# A minibinder on a Nocardia DUF6907 protein

The binder covers a largely hydrophobic surface on a DUF6907 domain-containing protein from Nocardia, made up of a helix, neighbouring strands and a polar loop. The binder itself has 75 residues in three helices. All structures and binding effects described here are computed and, however plausible, have not been measured.

Target: MTTQDQVNDELARARNCPAWCTRHRDPDEPDASHTHYGTPIDFELADQRLEGRASLVLVANDYPDGSARQHEISLRISGTEKVAWKLEETDDFLDAMRTLINQVRD

Starting binder: MEELFEELERILLAYLRGEISDEELNEAFQDLIDRVYRVAKENGMSDEEPQKFIGWMYFMRYQVKKERERQRRRQ

Predicted structure:
């Protein structure tokens, strides 16, 4: 184990990563968040306006001001975030999807 | 935006029930996307808001297409 590996391990512990975190980004400014990323859920887009593979990724941000951890769902196209929803914004869509599918399953 | 969400639900449910074809789903979906951009423009919204709604529309369409494929395999 190298000295850089020891530094990285200590940083990961200091970051307070949630159990689902598979990747993180350190802040590059004093006010910036520590950002945690979950395992992406990949799917294919079939629309001429948005090309490539899409992924939905759970994101959490920890801010130095002690505010509560903020969760978002990020839609990324070819590795670039296009939009993000606060977790609260997705509840209606998720409920609608469950309800629609349940209506057609025996 | 509530009216647009209700229309999205109607389109997706009609597809899940087999009342519209894949081609009809895609056409109705494109018409709704155009309407979302039009409503956003008329209300002076930034691009972020319509993109959020449309992003979720793509995910929901993907999910209902997967469910229809599952149904077809079991028939």

Each round makes one change to the binder and compares it with the running best, initially the starting design.

## Helices 1 and 3

Round 1. How would you describe the impact of Phe59 to Met on binding?

Prediction: Negative, most likely. Phe59, in helix 3, rests against the target's Phe43 and Leu56. Methionine is also hydrophobic but more flexible, and the variant has no reliable pose to explain the drop.

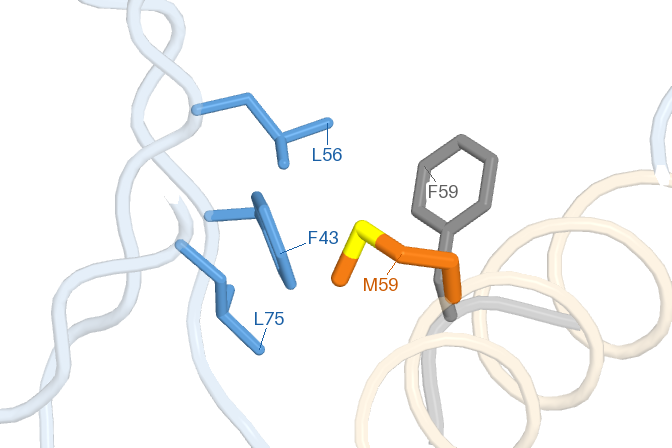
Phe59 to Met, with the old side chain gray, the new one orange, and target Phe43, Leu56 and Leu75 blue. Throughout, dashed lines are the polar contacts of just the one model drawn; the text goes by what most predictions agree on, which may be fewer bonds.

Round 2. Would the Leu13 to Phe variant bind the target less well than the running best?

Prediction: Yes, far less well. Leu13, in helix 1, lies against target Leu100 and Gln103. The variant cannot be placed with confidence; perhaps a rigid ring is too bulky between these helices.

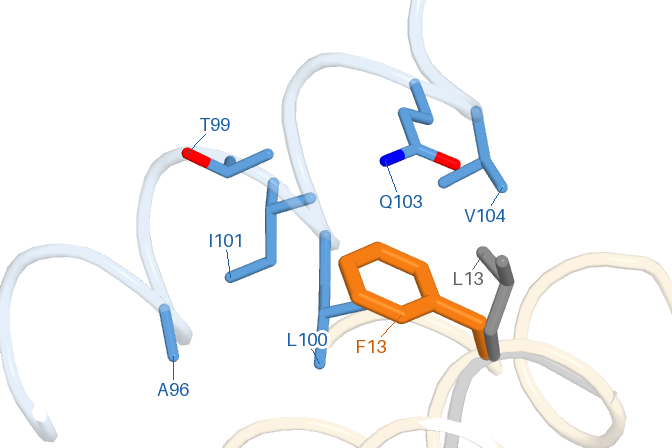
Leu13 to Phe, overlaid on the earlier pose near target Leu100 and Gln103.

Round 3. If the running best acquires Lys52 to Asn, which direction would binding move?

Prediction: Sharply downward, most likely. Lys52, in helix 3, touches target Val83 and Trp85, makes a backbone hydrogen bond with Trp85, and forms a salt bridge with Glu89. The variant's pose is uncertain, but short, neutral asparagine cannot replace that charge pair.

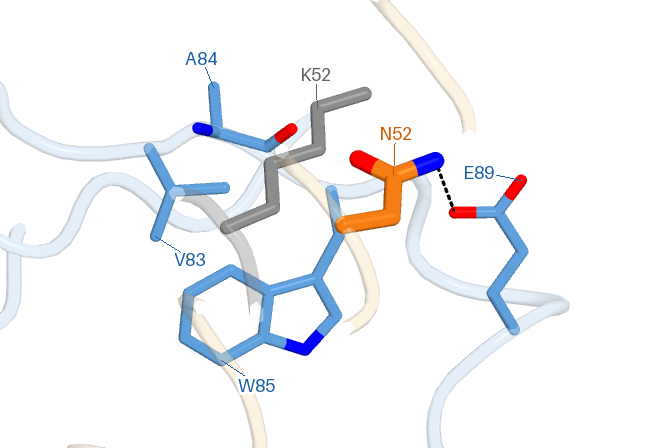
Lys52 to Asn near target Val83, Trp85 and Glu89.

Round 4. Does Glu9 to Asp leave binding better or worse than in the running best?

Prediction: Much worse. Glu9, in helix 1, leans on target Ala96. No dependable pose emerges. Aspartate keeps the charge, so its shorter reach or weaker taste for helices may be responsible.

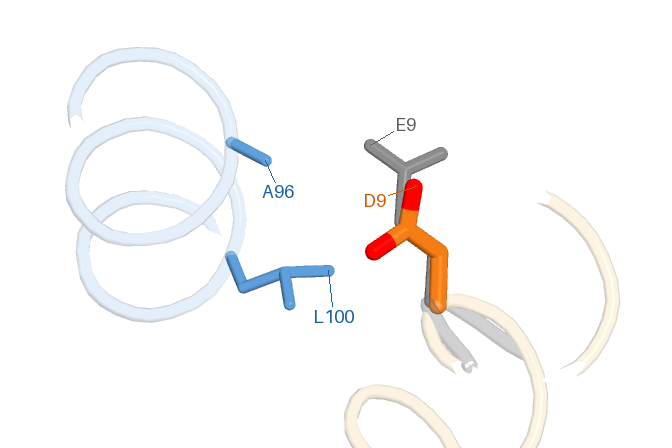
Glu9 to Asp, overlaid on the earlier pose near target Ala96 and Leu100.

## Helix 3 along the target's strands

Round 5. Might the Phe59 to Ser variant be expected to bind more poorly?

Prediction: Yes, much poorer binding is expected. Small, polar serine probably offers little to target Phe43 and Leu56, though no trustworthy pose confirms this. The starting design remains the running best.

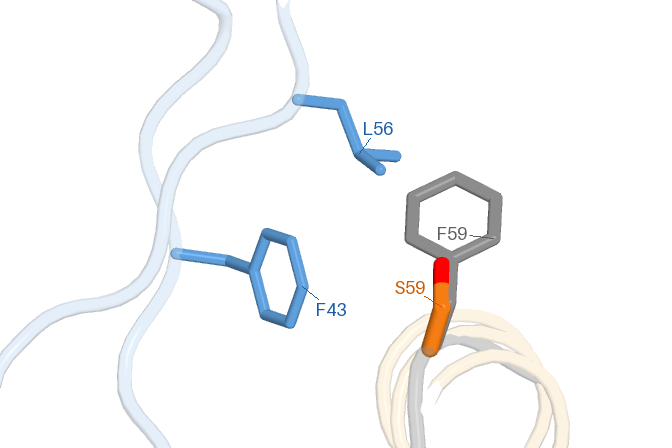
Phe59 to Ser, overlaid on the earlier pose near target Phe43 and Leu56.

Round 6. What impact would Gln51 to Glu have on binding?

Prediction: Positive, most likely. Gln51 only grazes target Lys82 and Val83, and glutamate grazes just Val83. These contacts do not explain the gain, although a negative charge near Lys82 could help from a distance. Glu51 is carried forward.

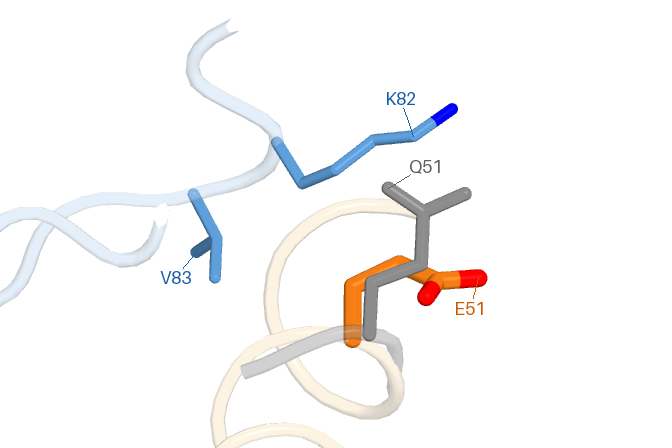
Gln51 to Glu near target Lys82 and Val83.

Round 7. Would the Phe59 to Val variant bind less well than the running best?

Prediction: No, it would bind far better. Valine gives up the contact with target Phe43 but keeps Leu56. Elsewhere, binder Gln30 gains a hydrogen bond to target Asp47 and contact with Gln48, while binder Glu9 settles back onto target Ala96. A compact hydrophobic side chain may let the whole binder seat better. Val59 joins Glu51 in the running best.

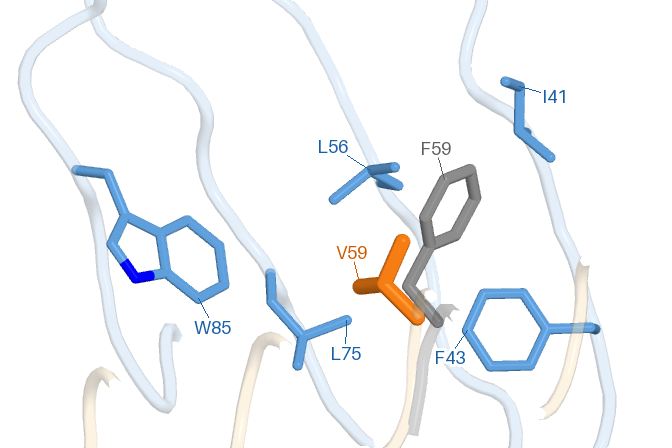
Phe59 to Val near target Phe43, Leu56 and Leu75.

Round 8. Suppose the running best acquires Trp56 to Met: which way would binding move?

Prediction: Downward, most likely. Binder Trp56 spans target Trp85, Thr90, Phe93 and Leu94, where strand meets helix. Methionine reaches only Trp85 and Phe93, suggesting that this hollow needs a broad ring. Binder Gln30 also loses its backbone hydrogen bond with target Arg49.

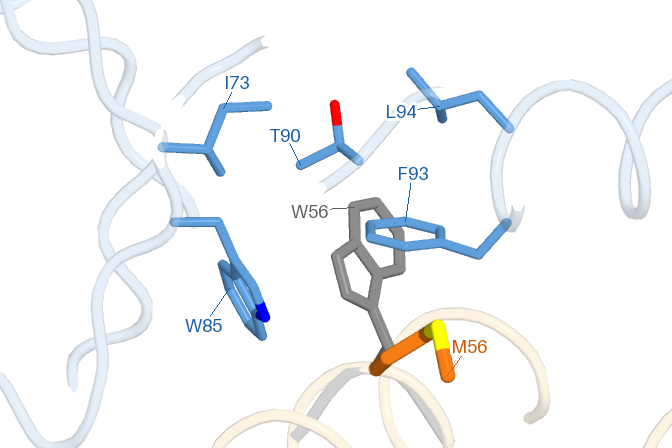
Trp56 to Met among target Trp85, Thr90, Phe93 and Leu94.

Round 9. Tell me whether Gly55 to Leu leaves binding better or worse.

Prediction: Far worse. Gly55 just brushes target Leu75, Val83 and Trp85. Leucine presses on Val83 and Trp85, but binder Gln30 loses contacts with target Gln48 and Arg49. The added bulk probably props the binder away from the loop.

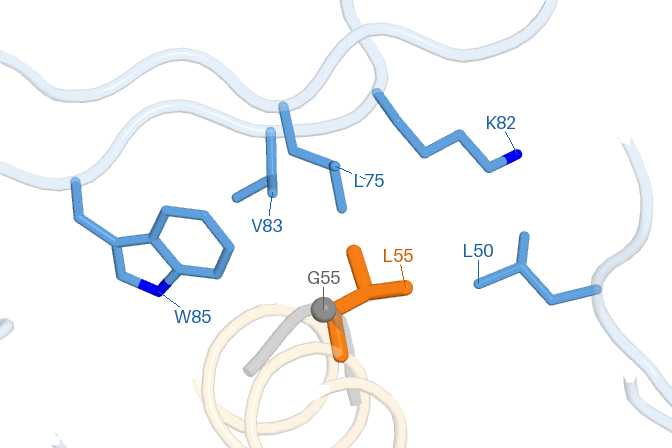
Gly55 to Leu near target Leu75, Val83 and Trp85.

## Around the target's loop

Round 10. Might the Ile33 to Leu variant bind more poorly?

Prediction: Yes, poorer binding is expected. Either residue, in helix 2, lies against target Arg49, and with leucine binder Tyr37 touches it too. However, binder Gln30 loses its hydrogen bonds to Arg49, and binder Glu9 leaves target Ala96. Isoleucine's shape may position the arginine better.

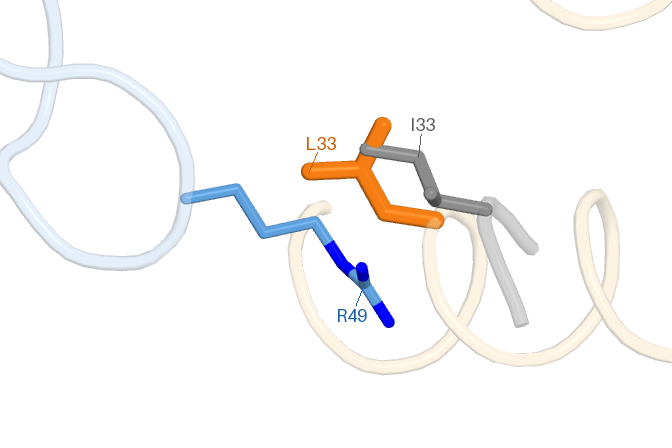
Ile33 to Leu beside target Arg49.

Round 11. How would you describe the effect of Tyr58 to Asn on binding?

Prediction: Negative, most likely. Tyr58, in helix 3, covers target Leu45, Asp47 and Leu50 and hydrogen-bonds to Asp47. Asparagine scarcely reaches the leucines, and binder Gln30 loses contacts along the loop. A large ring seems to suit this partly oily site.

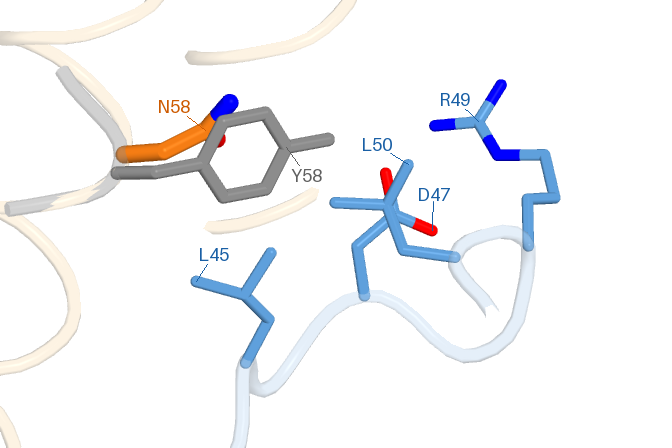
Tyr58 to Asn near target Leu45, Asp47 and Leu50.

## The binding face of helix 3

Round 12. Would the Met60 to Asp variant bind less well than the running best?

Prediction: Yes, far less well. Met60 nestles against target Phe93 and Met97. The variant finds no convincing pose, and burying a charge against these nonpolar residues is presumably costly.

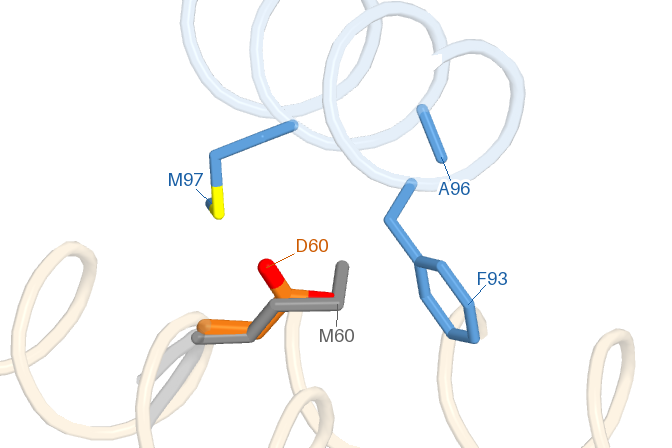
Met60 to Asp, overlaid on the earlier pose near target Phe93 and Met97.

Round 13. If the running best acquires Tyr58 to Trp, which direction would binding move?

Prediction: Probably nowhere; it stays about flat. Tryptophan keeps target Leu45, Leu50 and the Asp47 hydrogen bond, and adds Leu75 and Ile77. Meanwhile, binder Gln30 loses its hydrogen bonds to target Asp47 and Arg49. Gains and losses may cancel, and Tyr58 stays.

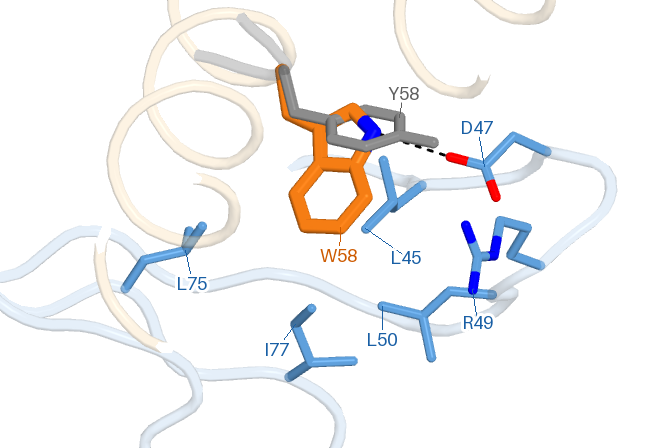
Tyr58 to Trp near target Leu45, Asp47, Leu50, Leu75 and Ile77.

Round 14. Does Val59 to Ile leave binding better or worse than in the running best?

Prediction: Worse. Isoleucine keeps target Leu56 and adds Trp85, but binder Glu9 slips off target Ala96, and binder Gln30 loses contacts with target Gln48 and Arg49. Together with phenylalanine, methionine and serine, this suggests a hydrophobic site best matched by valine's size.

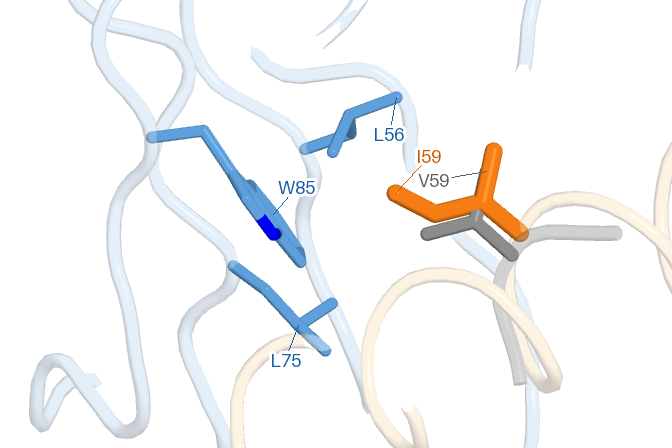
Val59 to Ile near target Leu56, Leu75 and Trp85.

Round 15. Might the Glu51 to Gln variant be expected to bind more poorly?

Prediction: Yes, much more poorly. Both residues only skim target Lys82 and Val83, yet this reversal weakens the hold of binder Gln30 and Ile33 on the target's loop. As in round 6, charge may matter, though no salt bridge appears.

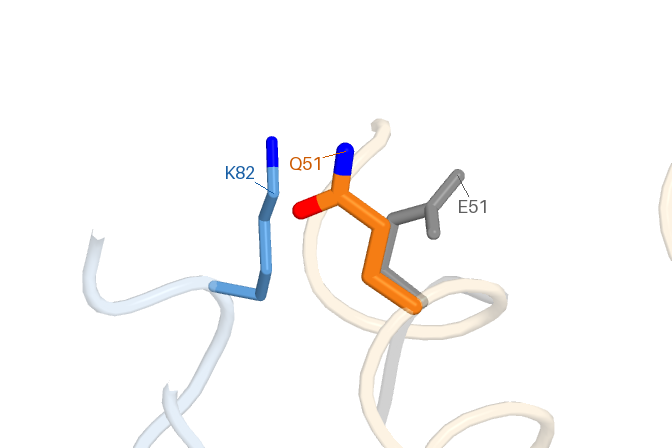
Glu51 to Gln beside target Lys82.

Round 16. What impact would Met60 to Leu have on binding?

Prediction: Strongly negative, most likely. Leucine still meets target Phe93 and Met97, but binder Val64 loses Met97 and binder Gln30 loses target Gln48. Hydrophobicity alone seems insufficient; methionine's slender, unbranched chain may fit where leucine's fork does not.

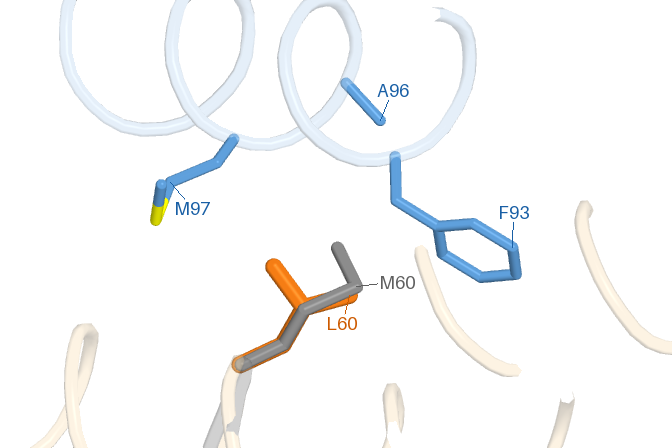
Met60 to Leu near target Phe93 and Met97.

## Helix 1 on the target's helix

Round 17. Would the Leu16 to Tyr variant bind less well than the running best?

Prediction: Yes, far less well. Leu16 sits against target Leu100 and Val104. The variant's placement is unreliable, but a larger ring with a polar tip may not fit this aliphatic patch.

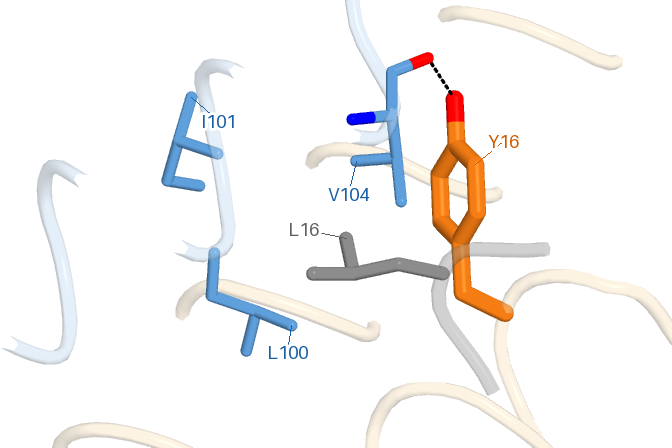
Leu16 to Tyr, overlaid on the earlier pose near target Leu100 and Val104.

## The whole interface

The best design overall carries Gln51 to Glu and Phe59 to Val. It has a confidently modelled interface and is predicted to bind far better than the starting design.

Final binder: MEELFEELERILLAYLRGEISDEELNEAFQDLIDRVYRVAKENGMSDEEPEKFIGWMYVMRYQVKKERERQRRRQ

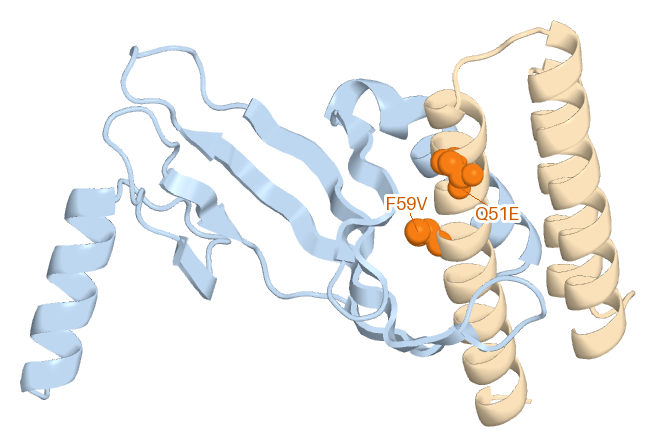
The final complex, with the target pale blue, the binder pale orange and the changed side chains as orange spheres.

The predictions favor a closely fitted hydrophobic face on the binder. Against the target's helix, that means leucines at 13 and 16 and unbranched methionine at 60. Toward the strands, it means broad tryptophan at 56, compact valine at 59 and glycine at 55. Position 58 suits tyrosine or tryptophan, both able to cover the target's leucines and hydrogen-bond to its Asp47.

Around this core, they favor binder Lys52 paired with target Glu89, glutamates at binder positions 9 and 51, and binder Ile33 against target Arg49. Binder Gln30 is never changed, but its contacts with the target's loop recede in many weaker variants.

The predictions argue against rings at 13 and 16, bulk at 55, charge or branching at 60, and short polar residues at 52, 58 and 59. Extra contact at one position is worth little if it unseats the binder elsewhere.